Redesigning a minibinder against an NFACT RNA-binding domain-containing protein

The target is an NFACT RNA-binding domain-containing protein from Rhodymeniophycidae.

Target sequence: MKSLNSSDGLLIRVGETAAENDTLWRGAKQNDLWFHADGMSSPHVVLSVPGKKKKEAQLSDAIHECTQLVKYYSKARDMAQVTVMYIEAKWVSADPSGKAGSVILKKDPRRTKVVFDERCMEFMLAQLKRK

Starting binder: EEEEEETITIRIGEDIEIVIKKSVDEDGEAEFTVSVTYKGKTYSAVGVDSFERALETAAYLLKEILQ

Predicted complex (target, then binder):
Amino acid sequence: MKSLNSSDGLLIRVGETAAENDTLWRGAKQNDLWFHADGMSSPHVVLSVPGKKKKEAQLSDAIHECTQLVKYYSKARDMAQVTVMYIEAKWVSADPSGKAGSVILKKDPRRTKVVFDERCMEFMLAQLKRK
Amino acid sequence: EEEEEETITIRIGEDIEIVIKKSVDEDGEAEFTVSVTYKGKTYSAVGVDSFERALETAAYLLKEILQ
Repeated sequence: MKSLNSSDGLLIRVGETAAENDTLWRGAKQNDLWFHADGMSSPHVVLSVPGKKKKEAQLSDAIHECTQLVKYYSKARDMAQVTVMYIEAKWVSADPSGKAGSVILKKDPRRTKVVFDERCMEFMLAQLKRK
Repeated sequence: EEEEEETITIRIGEDIEIVIKKSVDEDGEAEFTVSVTYKGKTYSAVGVDSFERALETAAYLLKEILQ
């Protein structure tokens, strides 16, 4: 499991396996944001949101960074763009028919079109090289 | 690169739409998404690992959204 900090100092975690994805969404706090590629296999990414609730506009840089990570670690890495969806973790639940990493969303998530941001990804990847 | 998503859309009357999408990665592994929309409200599932399970999930979501 990868752990990174957003440019605003918020914890970001990236699941690397179905088992890690399952642990990640199950351990997320209600106001954390959960990210996934729309309509395709991808890692789960969770942004830890501080206990004091922030509006989405105050999280825009961290949201952008999480969507870049979803694209980079998915099969969409080299595509020109991908749609990434995100939602508060309180709306994410177990799929009763599902296996590890399968989830149900009981609210329509927000969606954004993501194109590779080289400067953002250089910042994110530099953190991983220090480990 | 050309990769088409396979999509099944089921409409029941004017109020219910079920969409199942198949995605196939480079490893050949199938993954499905399911959405059920009822009067503008949508429940969905991601990470579904077979078409049979996608049908089961669609049925579950339909039950939940109609409550």

All structures and binding effects here are model predictions, and experiments might show something different.

1. The first design makes the mutation D25→R in a binder loop, where the aspartate only grazes target K75. The predicted effect is positive, and this design becomes the incumbent. R25 rests against target S41, and its backbone hydrogen-bonds to target K75. The longer side chain probably helps by reaching more of the surface.

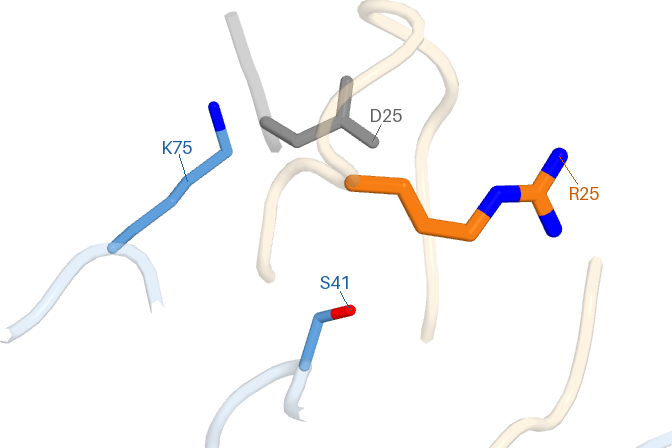
D25→R beside target S41 and K75, with the old binder laid onto the new pose, the old side chain gray, the new one orange and target residues blue. Only one of the repeated predictions is pictured each time, with dashes for its possible hydrogen bonds; some don't hold up in repeat predictions, and the text doesn't count them.

2. E31→K reverses the charge of a loop residue that touches and hydrogen-bonds to target S41. The predicted effect is negative, so the incumbent stays. K31 still touches that serine but loses the bond, and contacts with target H36, G39 and K75 also lapse. A positive side chain may sit poorly here.

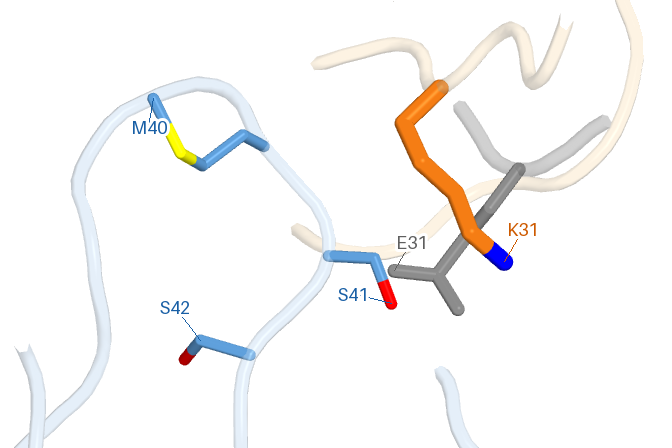
E31→K with target M40, S41 and S42.

3. E5→Y and S35→N alter strands 1 and 3, where neither old residue has a steady target contact. Together they have a positive predicted effect, and both carry forward. Y5 brushes target M40, while the amide of N35 hydrogen-bonds to target D38. New packing on target G39, M40 and R111 may outweigh a few lost polar contacts, though the credit cannot be divided between the mutations.

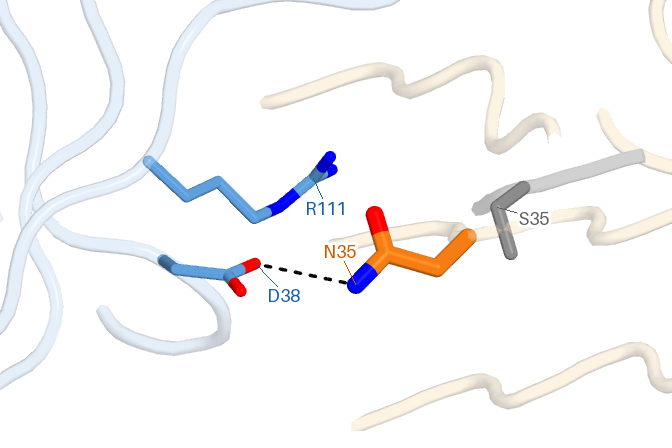
S35→N with target D38 and R111.

4. Three mutations fall on strand 4: T42→N, V46→A and G47→L. T42 lies against target R111, V46 packs on target W34 and H36 and pairs its backbone with target V103, and G47 skims target G101 and S102. The predicted effect is strongly negative, and the design is dropped. No reliable pose emerges. Shrinking the valine may leave a gap, and leucine may crowd the glycine's place, but neither is tested alone.

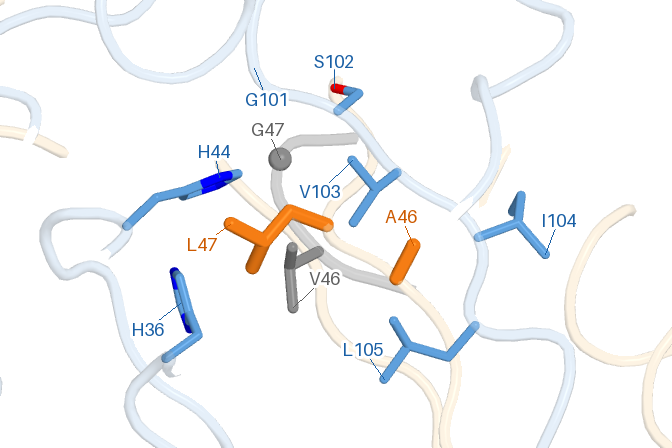
V46→A and G47→L with target H36, H44 and G101 through L105.

5. This design combines two loop mutations, E3→P and E31→N. E3 has no lasting target contact, while E31 hydrogen-bonds to target S41. With a negative predicted effect, the pair is set aside. P3 finds no partner, and N31 touches the serine without bonding to it. Binder N35, T42 and S44 also lose contacts, which new hydrogen bonds elsewhere apparently fail to offset.

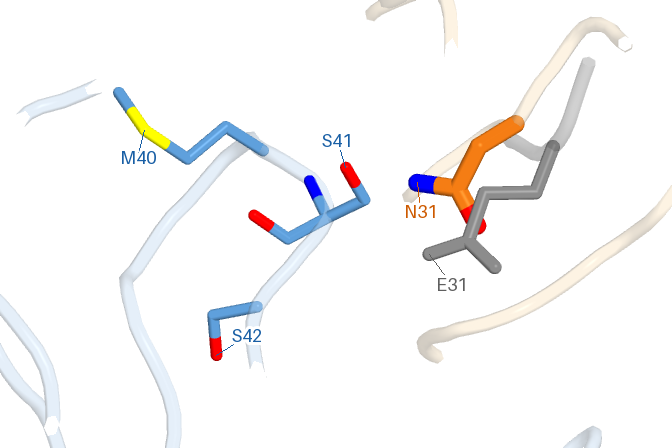
E31→N with target M40, S41 and S42.

6. E3→P and E31→N return, joined by K22→N on strand 2 and T57→L on the helix. K22 has no steady partner, and T57 hydrogen-bonds to target D95. The predicted effect is positive, and all four enter the incumbent. The pose shifts: P3 now packs on target M40 and M79, N31 on target M40 and S41, and L57 on target D95 and P96, while N22 grazes target G39. Binder E1 and E2 also engage target A80 and Q81. Comparison with design 5 suggests that N22, L57 or both favor a pose in which the proline's nonpolar ring can meet the methionines.

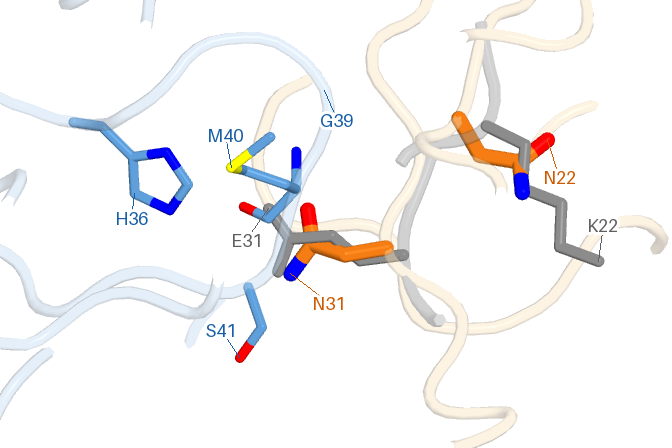
E31→N and K22→N with target H36, G39, M40 and S41, the old binder laid onto the new pose.

7. S44→Y enlarges a strand 4 residue that touches target L105 and pairs with its backbone. The predicted effect is sharply negative, and serine stays. Y44 keeps the pairing and reaches target D108, P109 and R111, but binder E1, K21 and S23 lose their links to target A80, D38 and G39. The ring probably levers the binder away from those sites, so a locally richer interface can be poorer overall.

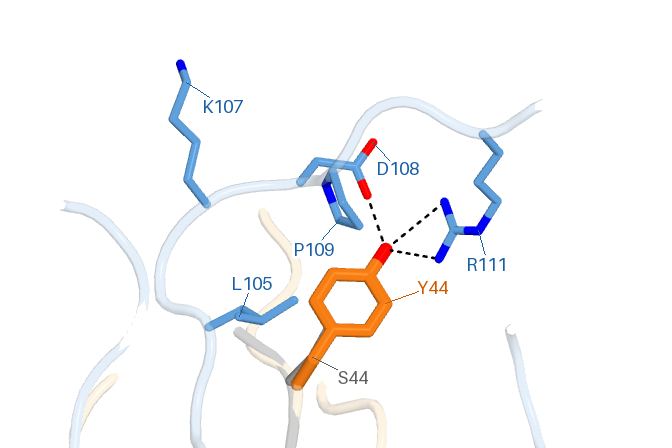
S44→Y with target L105, K107, D108, P109 and R111.

8. V46→A is paired with Y60→I on the helix. In the incumbent, V46 nestles among target W34, H36, M85 and L105, and Y60 lies on target P96. A large negative effect is predicted, and neither is kept. I60 still touches the proline, whereas A46 retains only its backbone pairing with target V103. The vacated, largely hydrophobic pocket is the likelier cause, although the helix mutation may contribute.

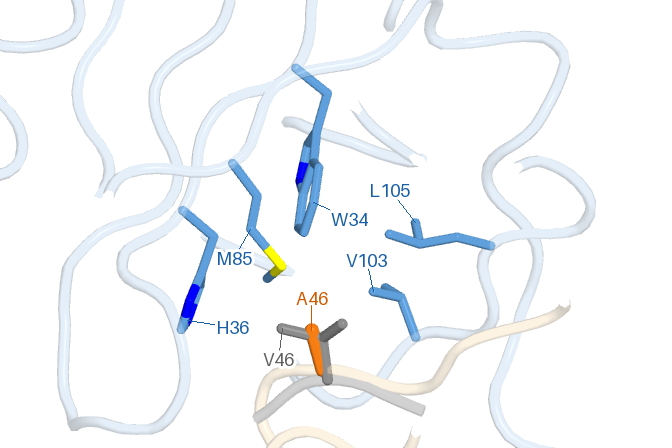
V46→A with target W34, H36, M85, V103 and L105.

9. V24→K, G28→A and A30→P change loop residues that have no steady contact with the target. The predicted effect is about neutral, leaving the incumbent in place. A28 picks up a contact with target K75, while K24 and P30 stay free. These positions seem peripheral to the interface.

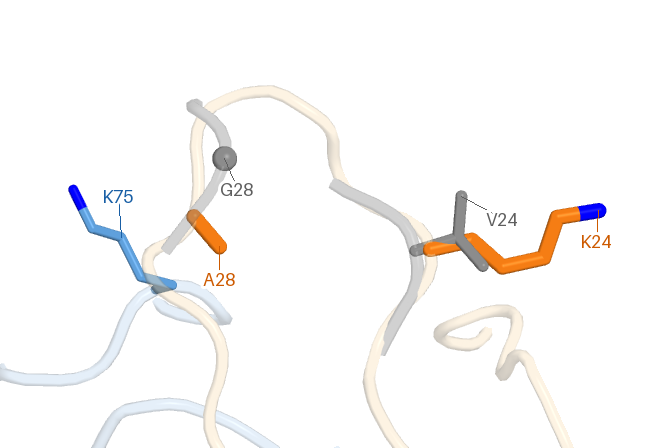
G28→A and V24→K with target K75, the old binder laid onto the new pose.

10. Y5→E restores the starting residue on strand 1, where the tyrosine now packs on target G39 and hydrogen-bonds to the backbone of target D38. The predicted effect is strongly negative, so Y5 remains. The glutamate holds no contact, and binder E1 and E2 let go of target A80 and Q81. This lone mutation shows that Y5 matters in the shifted pose, probably by steadying the binder's N-terminus against the target.

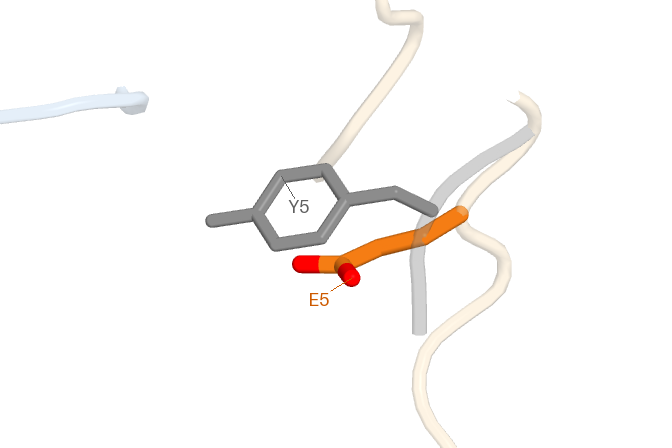
Y5→E with the old binder laid onto the new pose and no target residue near enough to draw.

11. E29→Q, T33→S, N35→D and V46→Y come together. Loop residue E29 forms a salt bridge with target K75, T33 on strand 3 hydrogen-bonds to target D38 and G39, N35 brushes target R111, and V46 fills its pocket. The set is rejected, its predicted effect being heavily negative. Q29, S33 and D35 have no steady partners, and Y46 touches target M85, V103 and L105 but misses target W34 and H36. Tyrosine may be too large for the pocket, though the lost polar contacts could matter as much.

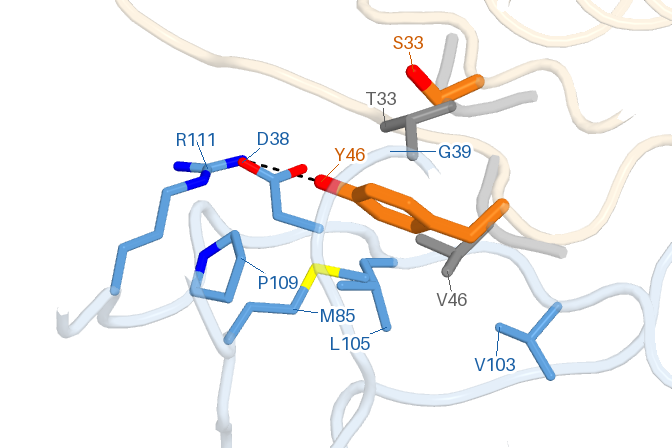
V46→Y and T33→S with target D38, G39, M85, V103, L105, P109 and R111.

12. K21→Q removes the charge from a strand 2 residue that forms a salt bridge with target D38. The predicted effect is negative, and lysine is retained. Q21 lies against target G39 instead, and the N-terminal contacts with target A80 and Q81 disappear. A neutral amide seems a poor substitute for the charge pair.

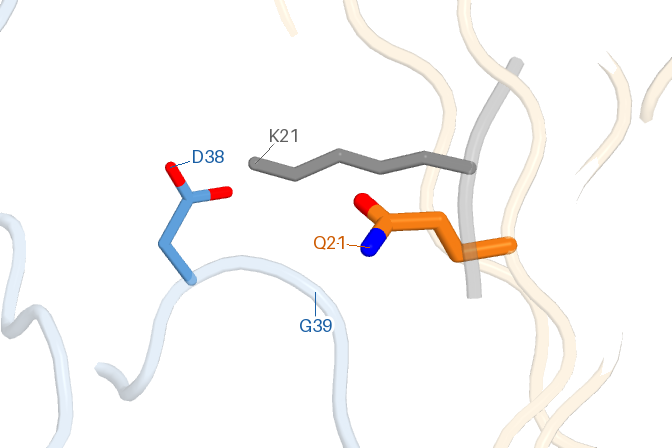
K21→Q with target D38 and G39.

13. The mutations are P3→I, R25→V and Y43→N. P3 sits on target M40 and M79, R25 packs on target K75 and hydrogen-bonds to its backbone, and Y43 on strand 4 leans on target K106. Their combined predicted effect is negative, and the incumbent stands. I3 adds target V82 and N43 keeps its contact, but V25 hardly reaches target K75, and binder E64 loses its salt bridge to target K106. The shorter side chains at 25 and 43 may be responsible.

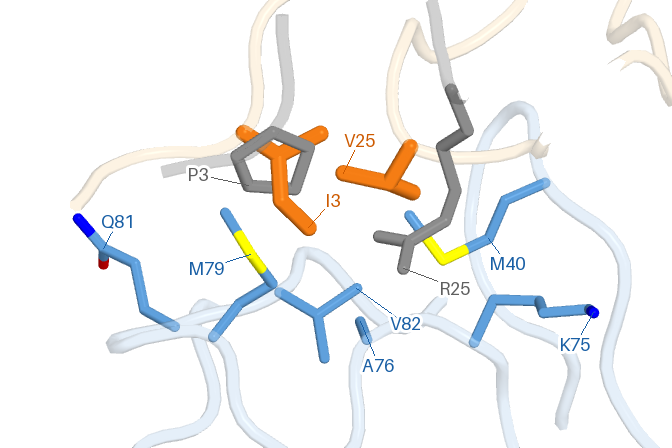
P3→I and R25→V with target M40, K75, A76, M79, Q81 and V82.

14. D27→G strips the side chain from a loop residue in faint contact with target K75. The predicted effect is essentially neutral, and the mutation is not adopted. G27 has no steady contact, which suggests that the aspartate contributes little despite the opposite charge nearby.

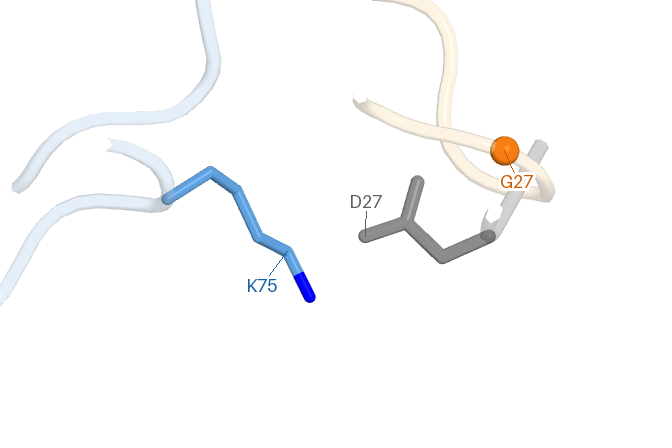
D27→G with target K75.

15. V46→A now accompanies L61→H. The valine occupies the pocket beside target W34, and L61 on the helix packs on target I104. The predicted effect is severely negative, and both are discarded. The complex has no dependable pose, plausibly because two hydrophobic contacts are weakened at once. Every design with A46 has fared much worse in the predictions, though always alongside other mutations.

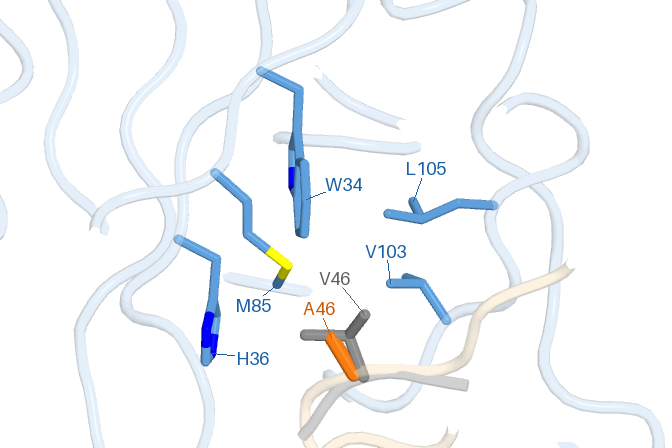
V46→A with target W34, H36, M85, V103 and L105.

16. K21→E puts an acid in place of the lysine that pairs with target D38. This has a strongly negative predicted effect, so K21 stays. E21 contacts nothing steadily, and the first three binder residues lose contacts too. With design 12, this gives an order of positive, then neutral, then negative charge, as expected opposite an aspartate.

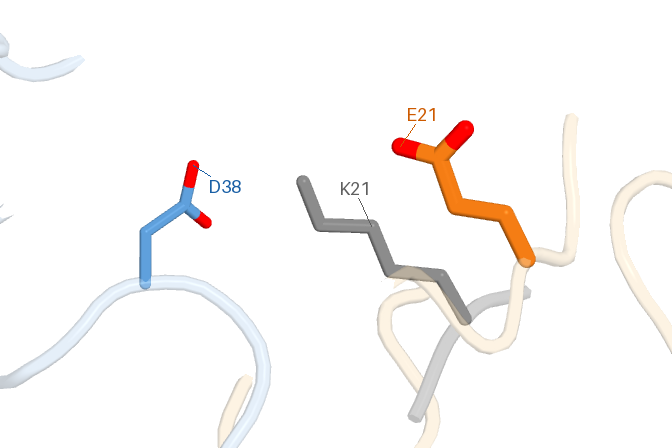
K21→E with target D38.

17. E1→Q, Y5→S and S44→E alter three residues that bond to the target's backbone, at target A80, D38 and L105 respectively. The predicted effect is markedly negative, and none carries forward. Q1 and S5 lose their hold. E44 keeps its backbone pairing and gains a salt bridge with target R111, but also approaches the like charge of target D38. That repulsion and the missing tyrosine are both plausible causes.

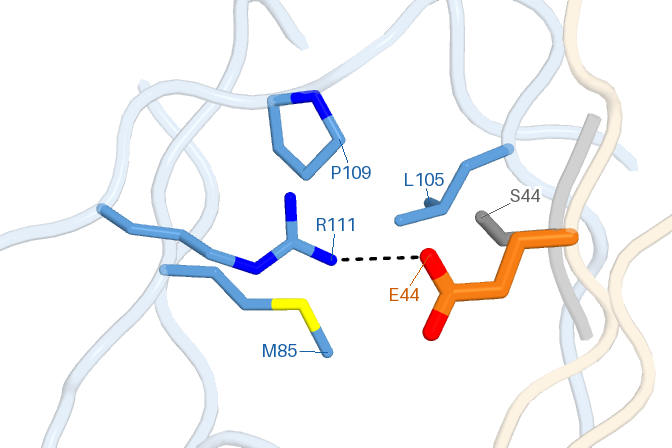
S44→E with target M85, L105, P109 and R111.

18. Y5→E is combined with R25→K, N31→E and R53→Y. Y5 contacts target D38 and G39, R25 target K75, and N31 target M40 and S41, while R53 on the helix bonds to target D95 and S97. The predicted effect is negative by a wide margin, and the incumbent holds. E5 and K25 make only glancing contacts, E31 hydrogen-bonds to target S41, and Y53 trades a salt bridge for packing and hydrogen bonds. The N-terminus detaches as in design 10, so Y5→E could suffice to explain the result.

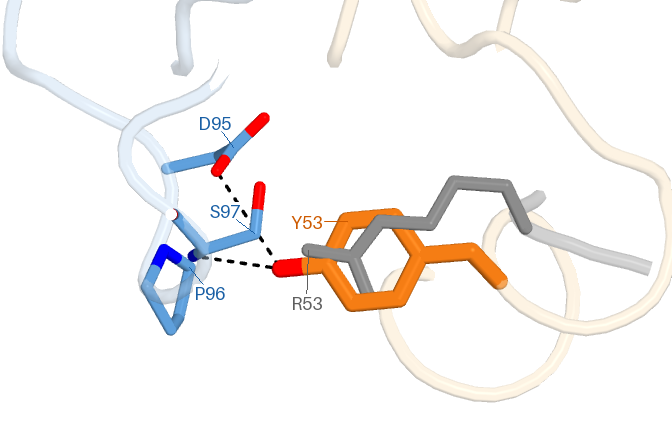
R53→Y with target D95, P96 and S97.

19. This design makes E1→D, S23→A and R25→I. E1 pairs its backbone with target A80, S23 on strand 2 pairs with target G39 and touches target M40, and R25 engages target K75. The predicted effect is positive, making this the new incumbent. D1 bonds to the backbones of both target A80 and Q81, A23 preserves the serine's contacts, and I25 packs on target M40 and K75. A better secured N-terminus and more nonpolar surface around the methionine may both help, even though binder K21 now nears the like charge of target R111.

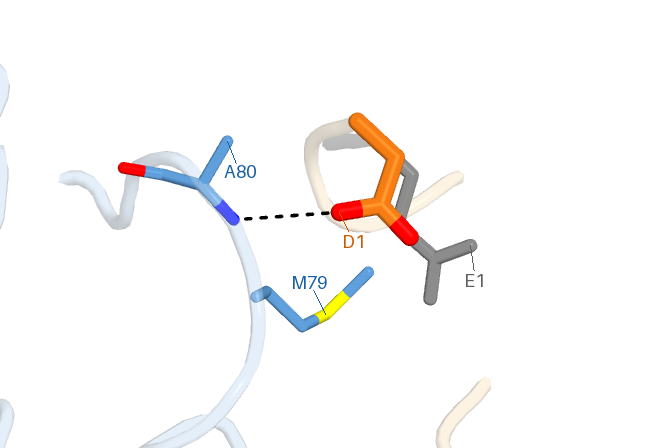
E1→D with target M79 and A80.

Design 19 is the best overall, and its confidently modelled complex is predicted to be far better than the starting one. It carries E1→D, E3→P, E5→Y, K22→N, S23→A, D25→I, E31→N, S35→N and T57→L.

Final binder: DEPEYETITIRIGEDIEIVIKNAVIEDGEANFTVNVTYKGKTYSAVGVDSFERALELAAYLLKEILQ

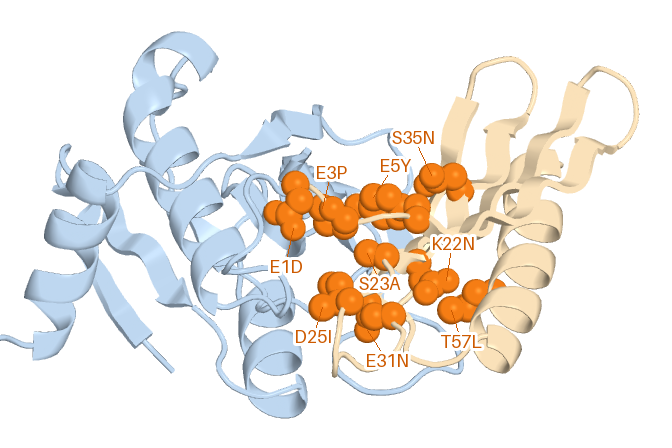
The whole final complex, with the target pale blue, the binder pale orange and side chains that differ from the start as orange spheres.

Against this target, the predictions favor a binder strand that pairs with target V103 and L105, with a small residue such as serine at binder position 44 and a compact hydrophobic one such as valine at 46, facing target W34, H36 and M85. The favored helix lays L57, Y60 and L61 over target P96 and I104, flanked by salt bridges from R53 to target D95 and from E64 to target K106.

Around the target's D38 to S41 loop, the predictions favor tyrosine at binder position 5 and a positive charge at 21, the two preferences best supported by single mutations. Nonpolar P3, A23 and I25 gather around target M40, and the binder's N-terminus hydrogen-bonds to target A80 and Q81, though these features arrived in combinations. Binder positions 24, 27, 28 and 30 appear tolerant. The predictions disfavor an acid at 5 or 21, lysine at 31, a bulky ring at 44 and, less certainly, alanine or tyrosine at 46.